Mutations in an antibody Fv modelled against Hfq

The target is the RNA-binding protein Hfq from Clostridium kluyveri.

Target sequence: MSKPANNLQDIFLNGARKNRIPVIVYLTNGFQIRGIVKGFDNFTVILECDGKQMMVYKHALSTITPSKAILFNTPAGTDDRS

Starting Fv, with heavy (H:) and light (L:) chains each numbered sequentially: VH: QVQLQESGPGLVKPSETLSLTCTVSGFSVSDYALHWVRQAPGKGLEWLGVILPGGSTYYNTPFTSRLTISVDTSKNQFSLKLSSVTAADTAVYYCARSDFYYFDHWGQGTLVTVSS VL: EIVLTQSPDFQSVTPKEKVTITCRASQSVLFFLHWYQQKPDQSPKLLIKHADTLVSGIPSRFSGSGSGTDFTLTINSLEAEDAATYYCQQLVMMPATFGQGTKLEIK

Predicted structure:
Amino acid sequence: MSKPANNLQDIFLNGARKNRIPVIVYLTNGFQIRGIVKGFDNFTVILECDGKQMMVYKHALSTITPSKAILFNTPAGTDDRS
Amino acid sequence: QVQLQESGPGLVKPSETLSLTCTVSGFSVSDYALHWVRQAPGKGLEWLGVILPGGSTYYNTPFTSRLTISVDTSKNQFSLKLSSVTAADTAVYYCARSDFYYFDHWGQGTLVTVSS
Amino acid sequence: EIVLTQSPDFQSVTPKEKVTITCRASQSVLFFLHWYQQKPDQSPKLLIKHADTLVSGIPSRFSGSGSGTDFTLTINSLEAEDAATYYCQQLVMMPATFGQGTKLEIK
């Protein structure tokens, strides 16, 4: 599988998902949702919030705040490593 | 054990500043969202505001000009200041913490009476 | 601001009856709706989180249901100790809001 180099969105979401880093997701309608990223694709993010799942469309997102820093210096071509 | 306890004067004169402290044990004030909620005698619950981990605050619209919430991490306390009080500010004041969505622990509440 | 409207404001009930309290939100809060019990001269106590999840230590006669804008708290077989005021609450959008409260008394 080929992936774009330096896709910051994917690096961020994969880092949060793989390390199970809790995030606060701010939606454009003003919602604030805290959860664990379970997965994502080009259009959606799957969150788990206190044992309940939801799918959030990326176009409805404003800001994602991680509880700890996401590492961004991942080498090109290693999309599952960080 | 998680505990929150409000303290401060029970009587405040009109136009003065109401000042309360919430002393917390069983968790760090830096790890949770910390709220003030009040209840006028015989009335419902009214959310005043929150201080988040990291120090950001949000105040309910009627209080934006009069309310300050702050944290003292060295004492594991957070506080409320409400300026220019009137009799309408007479209430039981609660501190509470949230697990982001709901208030899982509350203090006992302290009655503050605004009277001459 | 999300307005939560409870019904009824007050209900006088007989022990062992089933009691239903409703909460309607002015806009969808998804499942982020929570219920509290407040007895006289006490602080509120969380009963139900996320519409339907019973908090540990709360008697199983309490249950919650609903999603979106319409939510229900149910007490199956009311007991005398359940005389209290009940509030719904959301914090999915600032400011946090509570319903106006439903007071239950025992006949």

Nothing here is measured in a lab; structures and effects alike are computed predictions.

The first mutant carries L:L30I in CDR-L1, where the leucine rests against target Phe31. Predicted binding is essentially unchanged. Isoleucine, an equally large hydrophobic residue, meets the same ring, which probably explains the tie. L:Ile2 also reaches that ring, while H:Phe100 and H:Tyr101 lose their packing on target Ile24 and Arg34, respectively. The starting Fv remains the working design.

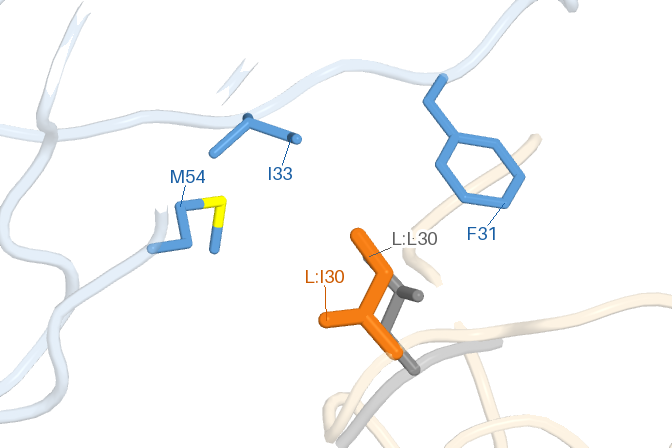
L:L30I beside target Phe31, Ile33 and Met54, with the old side chain in gray, the new one in orange and target residues in blue. In every panel, a dashed line is a polar contact in that particular model; the text counts only contacts that most of the models share.

L:T53M changes a CDR-L2 threonine that only grazes target Lys52. The calculation has no real preference, and the threonine stays. The longer methionine lies against target Lys52, and L:His50 gains a backbone hydrogen bond to that lysine, but these added contacts bring no evident benefit.

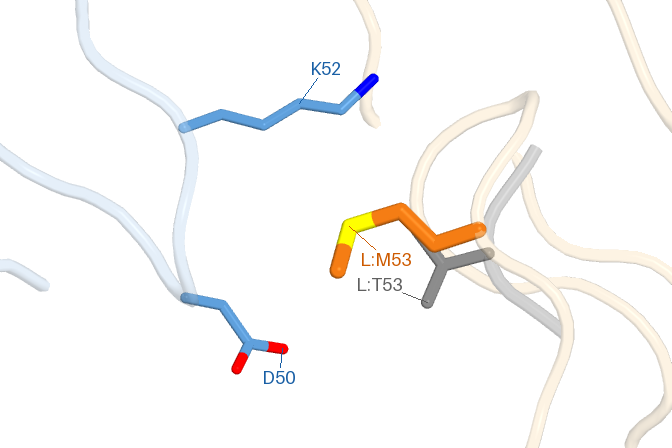
L:T53M with target Asp50 and Lys52.

In CDR-L3, L:V92R replaces a valine that sits against target Phe31 and shares a backbone-to-backbone hydrogen bond with target Gln32. The mutation is predicted to impair binding severely and is dropped. The mutant cannot be placed on the target with confidence. A long, charged side chain probably fits poorly where the binder's backbone runs so close to a target strand and its aromatic ring.

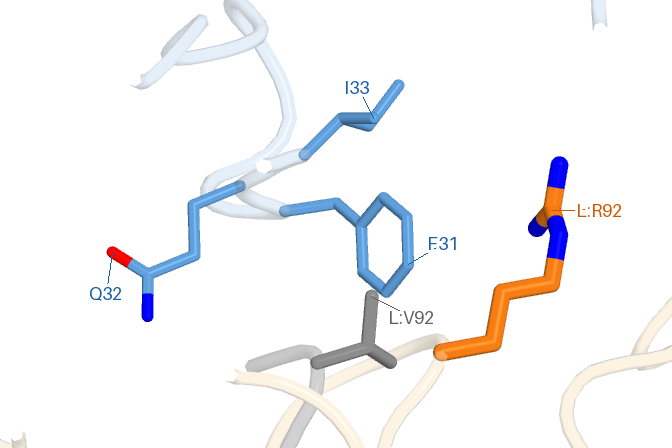
L:V92R with target Phe31, Gln32 and Ile33.

H:F100W enlarges a CDR-H3 ring that lies against target Ile24 and Arg34. The modelled interaction is about as strong as before, so phenylalanine is retained. Tryptophan preserves both contacts and adds a hydrogen bond to the backbone of target Gln32. The site seems to have room for a larger aromatic group without rewarding it.

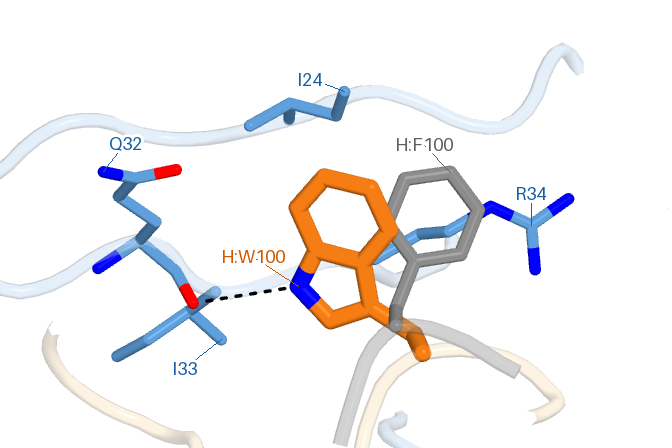
H:F100W with target Ile24, Gln32, Ile33 and Arg34.

L:Asp52 in CDR-L2 forms a salt bridge with target Lys52, and L:D52S makes it a serine. The modelled interaction gets weaker. Serine hardly reaches the lysine, and L:Phe31 also loses its packing there. A new backbone hydrogen bond from L:Leu91 to target Gln32 apparently cannot make up for the missing charge pair. The aspartate stays.

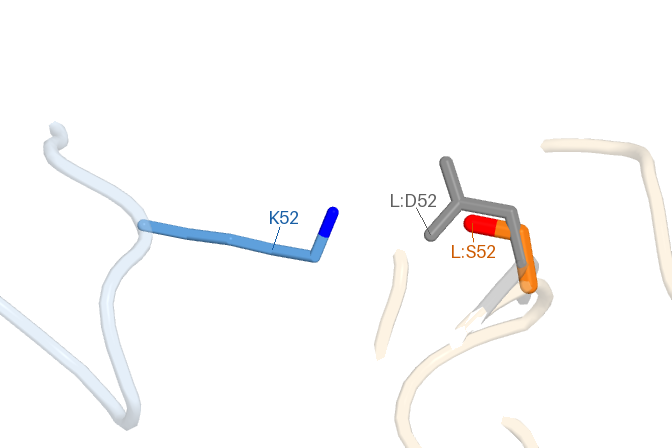
L:D52S with target Lys52.

H:F100T puts threonine in place of the phenylalanine that covers target Ile24 and Arg34. This is strongly disfavored by the calculation and is not kept. No reliable binding arrangement emerges. Since tryptophan is tolerated, the likely problem is the loss of a broad, flat surface: threonine is too short to span the same target side chains.

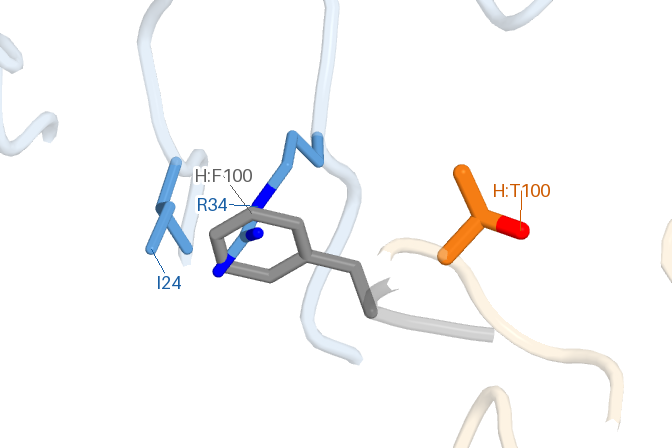
H:F100T with target Ile24 and Arg34.

L:M94Y alters a CDR-L3 methionine that makes only marginal contact with target Gln32. It is predicted to improve binding slightly. Tyrosine settles against the glutamine, although L:His50 stops packing on target Lys52. A rigid ring may give the glutamine a better surface to lie on than a flexible methionine does. L:M94Y enters the working design.

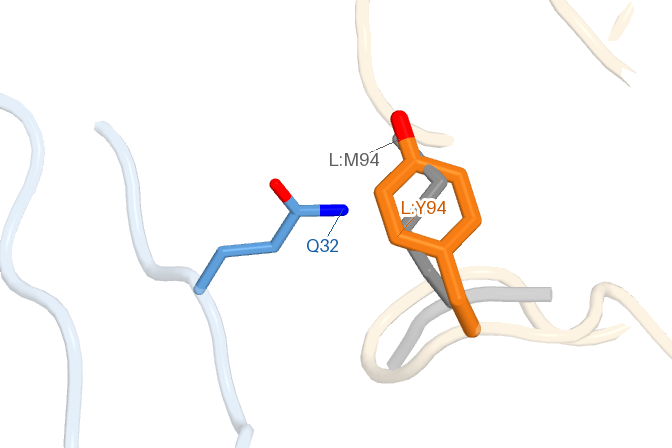
L:M94Y with target Gln32.

On this background, H:Y101T replaces the CDR-H3 tyrosine that hydrogen bonds to the backbone of target Arg34. The calculation disfavors the mutant, and the tyrosine is kept. Threonine loses that bond and merely brushes target Gln32. H:Phe100 comes away from target Ile24 and Gln32, and L:Phe31 from target Cys49, while L:Lys49 gains a salt bridge with target Asp50. The tyrosine may therefore both anchor the loop and help position its neighbor.

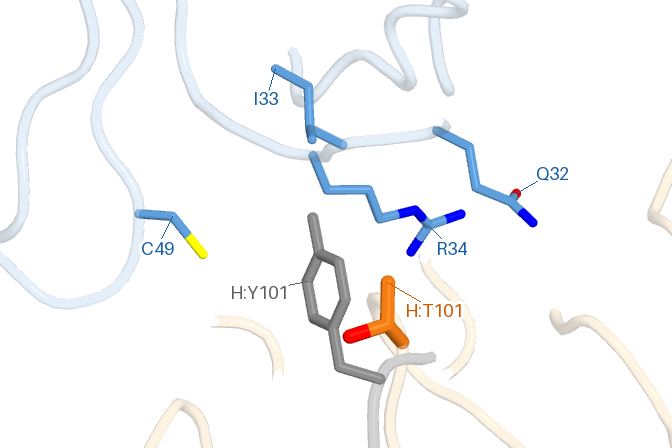
H:Y101T with target Gln32, Ile33, Arg34 and Cys49.

H:L52F changes a CDR-H2 leucine that has no consistent contact with the target. The modelled interaction gets stronger. Phenylalanine has no such contact either, but H:Phe100 now reaches target Ile33 and L:His50 again packs against target Lys52, while L:Phe31 leaves target Cys49. Direct contacts do not explain the gain, which may come from a shift in the neighboring loops. H:L52F joins L:M94Y in the working design.

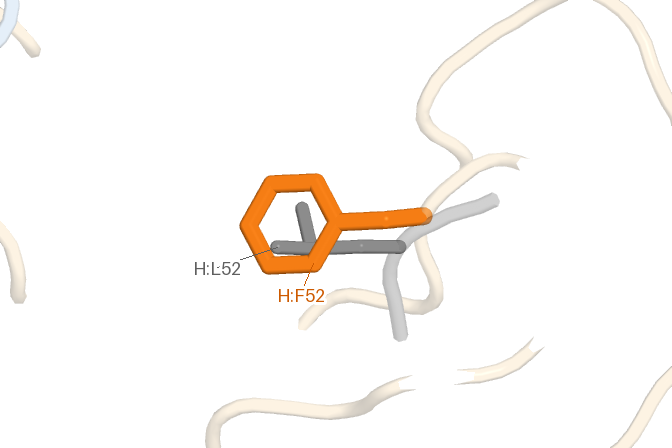
H:L52F, with no target residue near enough to draw.

H:Phe100 now touches target Ile24, Gln32, Ile33 and Arg34, and H:F100Q exchanges it for glutamine. Binding is predicted to be greatly impaired, and the mutation is discarded. The position of the Fv on the target becomes uncertain. Glutamine is longer than threonine but fares badly too, suggesting that this patch needs the broad hydrophobic face that phenylalanine and tryptophan share.

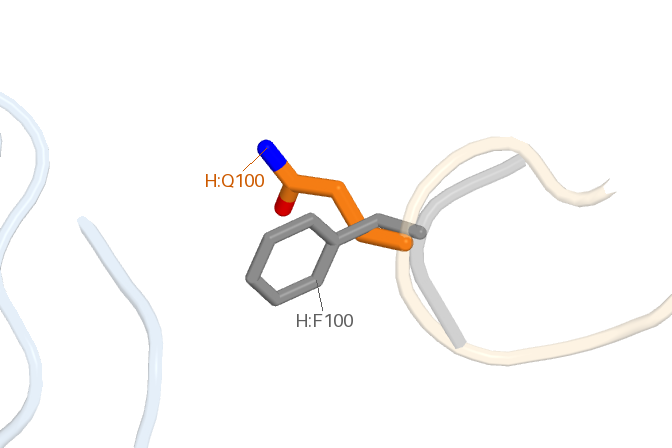
H:F100Q, with the previous binder overlaid on the new pose and no target residue near enough to draw.

In CDR-H1, H:A33F adds a ring at an alanine with no lasting target contact. The effect on predicted binding is negligible, so the working design stands. The phenylalanine does not engage the target steadily either. Elsewhere, H:Asp99 gains a backbone hydrogen bond to target Arg34 and L:Phe31 returns to target Cys49, while L:His50 loses its packing on target Lys52. These shifts may roughly cancel.

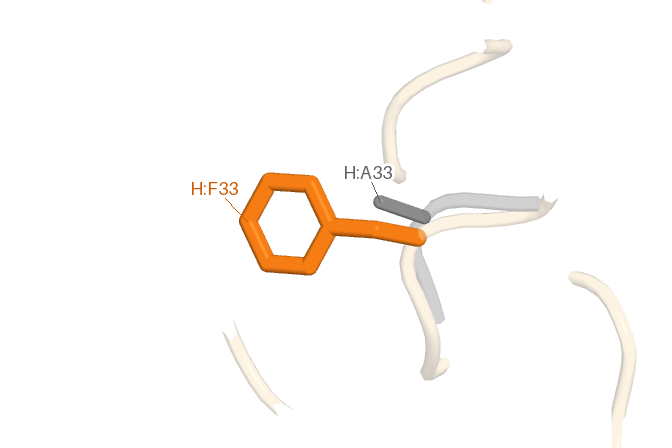
H:A33F, with no target residue within drawing range.

L:M93L replaces a CDR-L3 methionine lying over target Gly30 and Phe31. The mutant is neither favored nor disfavored and is not carried forward. Leucine covers the same residues, and H:Tyr101 picks up packing against target Arg34. Either hydrophobic side chain seems adequate for this surface.

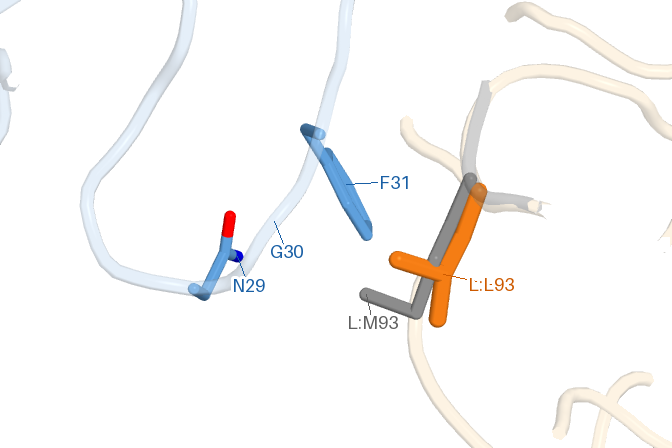
L:M93L with target Asn29, Gly30 and Phe31.

L:S28W places tryptophan at a CDR-L1 serine that just skims target Phe31. The modelled interaction weakens, and serine is retained. Despite its size, tryptophan makes no better contact with that ring, while L:Leu30 loses target Phe31 and L:Phe32 loses target Cys49. The extra bulk probably disturbs how the loop sits without supplying a contact in return.

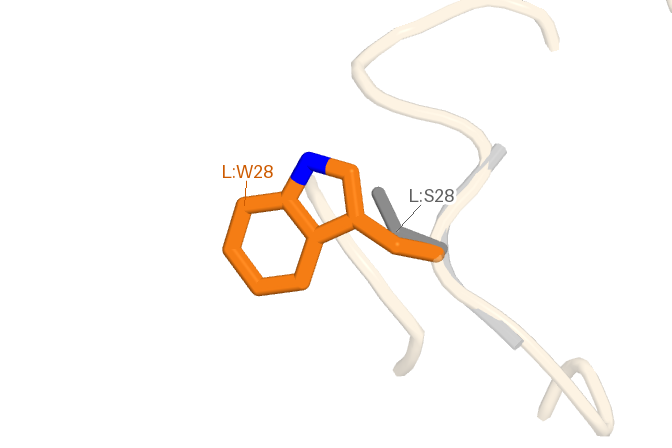
L:S28W, with no target residue close enough to show.

H:A33D introduces a negative charge at the CDR-H1 alanine, which has no stable partner on the target. Predicted binding stays about level. Aspartate finds no partner either, and L:Phe32 loses contact with target Cys49. With both a ring and a charge tolerated, this position appears to matter little to the interface. It remains alanine.

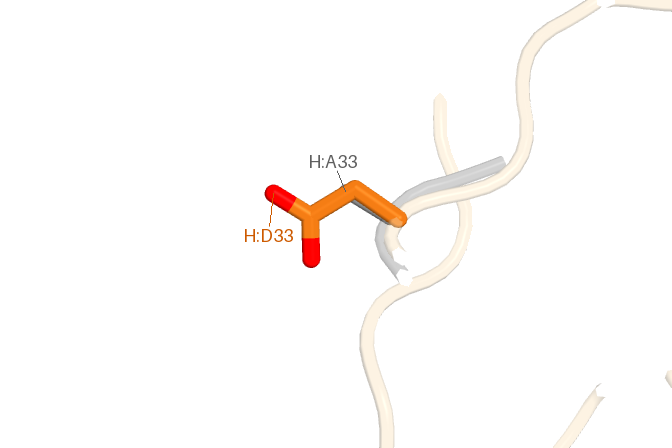
H:A33D, with no target residue near enough to draw.

L:L30V shortens the CDR-L1 leucine that leans on target Phe31. The calculation favors this mutant. Valine packs against target Met54 instead, moving to another part of the hydrophobic surface. Isoleucine, which also branches next to the backbone, stayed on target Phe31 and made no difference, so the smaller size may be what helps, although that comparison comes from an earlier background. L:L30V is added to the working design.

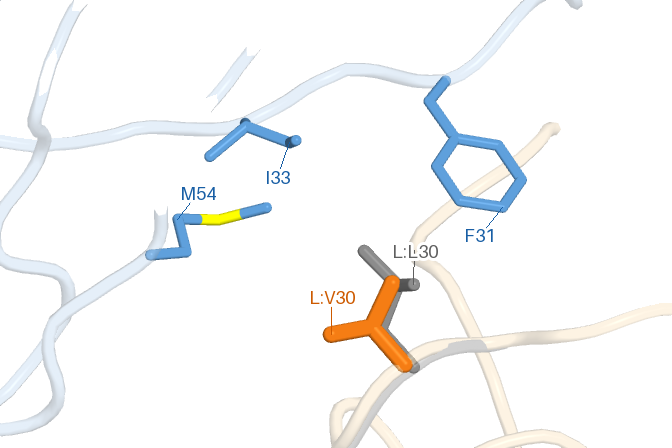
L:L30V with target Phe31, Ile33 and Met54.

L:V92Y puts an aromatic ring at the valine that contacts target Phe31 and pairs its backbone with target Gln32. The modelled interaction gets much weaker, and valine stays. As with arginine, there is no trustworthy pose from which to read contacts. The two replacements differ in charge but are both large, which points to limited space beside the target strand.

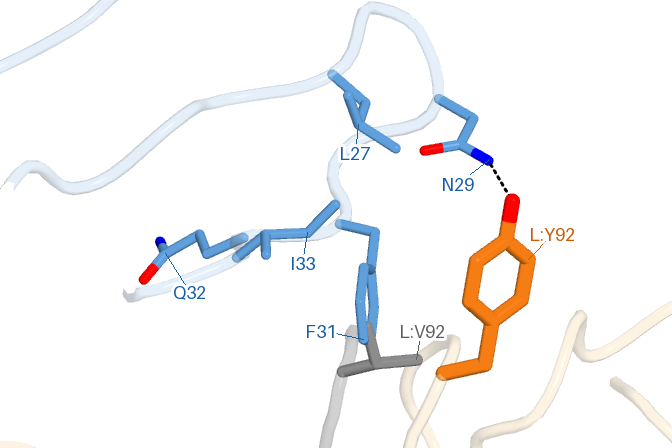
L:V92Y with target Leu27, Asn29, Phe31, Gln32 and Ile33.

H:D99T changes a CDR-H3 aspartate that lies near the like-charged target Asp50 in the starting model but forms a salt bridge with target Arg34 in the working design. The mutation is predicted to impair binding sharply and is set aside. Threonine holds no steady contact, H:Tyr101 shifts its packing from target Ile33 to Asp50, and L:Tyr94 leaves target Gln32. New contacts of L:Ile2 with target Phe31 and L:Met93 with target Asn29 do not compensate. The salt bridge probably helps hold CDR-H3 in place.

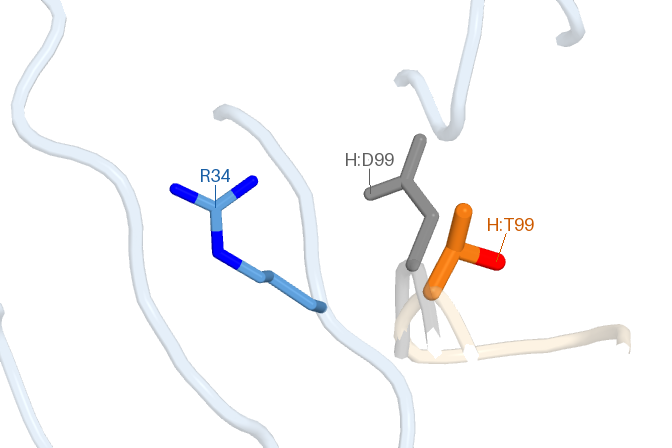
H:D99T with target Arg34.

L:M93N swaps the methionine over target Gly30 and Phe31 for asparagine. It is disfavored by the calculation and is not adopted. Asparagine keeps both contacts and adds a hydrogen bond to the backbone of target Asn29, so the contacts alone do not account for the loss. Given that leucine is tolerated, the cost may lie in stripping water from a polar amide at a site suited to hydrophobic residues.

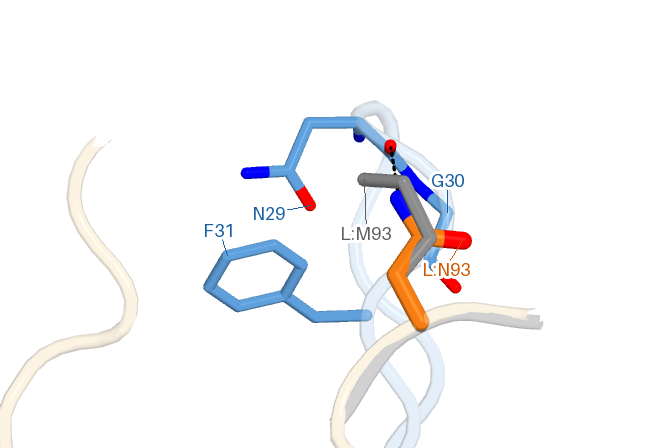
L:M93N with target Asn29, Gly30 and Phe31.

The best design overall carries L:M94Y, H:L52F and L:L30V. Its modelled interaction is far stronger than that of the starting Fv, and its interface is predicted with moderate confidence.

Final Fv: VH: QVQLQESGPGLVKPSETLSLTCTVSGFSVSDYALHWVRQAPGKGLEWLGVIFPGGSTYYNTPFTSRLTISVDTSKNQFSLKLSSVTAADTAVYYCARSDFYYFDHWGQGTLVTVSS VL: EIVLTQSPDFQSVTPKEKVTITCRASQSVVFFLHWYQQKPDQSPKLLIKHADTLVSGIPSRFSGSGSGTDFTLTINSLEAEDAATYYCQQLVMYPATFGQGTKLEIK

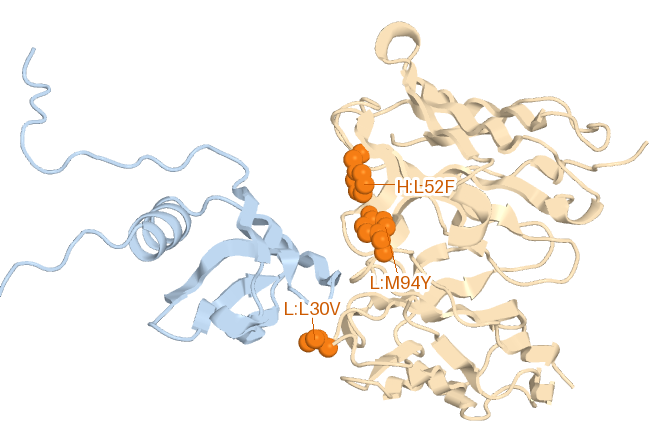
The final complex, with the target in pale blue, the binder in pale orange and the side chains changed by L:M94Y, H:L52F and L:L30V as orange spheres.

The predictions favor a binder that covers this target's strands with aromatic and other hydrophobic side chains and pairs acidic residues with the nearby positive charges. In the heavy chain, that means a large aromatic at H:100 over target Ile24 and Gln32 through Arg34, H:Tyr101 bonding to the backbone of target Arg34, and H:Asp99 pairing with its side chain. Phenylalanine is preferred to leucine at H:52, apparently for indirect reasons.

In the light chain, the calculation favors compact valines at L:92, beside target Phe31 and Gln32, and at L:30, against target Met54. It prefers methionine or leucine at L:93, aspartate at L:52 opposite target Lys52 and, slightly, tyrosine at L:94. L:Phe31, L:Phe32 and L:His50 complete the modelled interface, though no mutant tests them. The changes to avoid are bulk at L:92 or L:28, smaller polar residues in place of the rings at H:100 and H:101, asparagine at L:93, and loss of either salt bridge. An extra hydrogen bond does not by itself mean stronger predicted binding.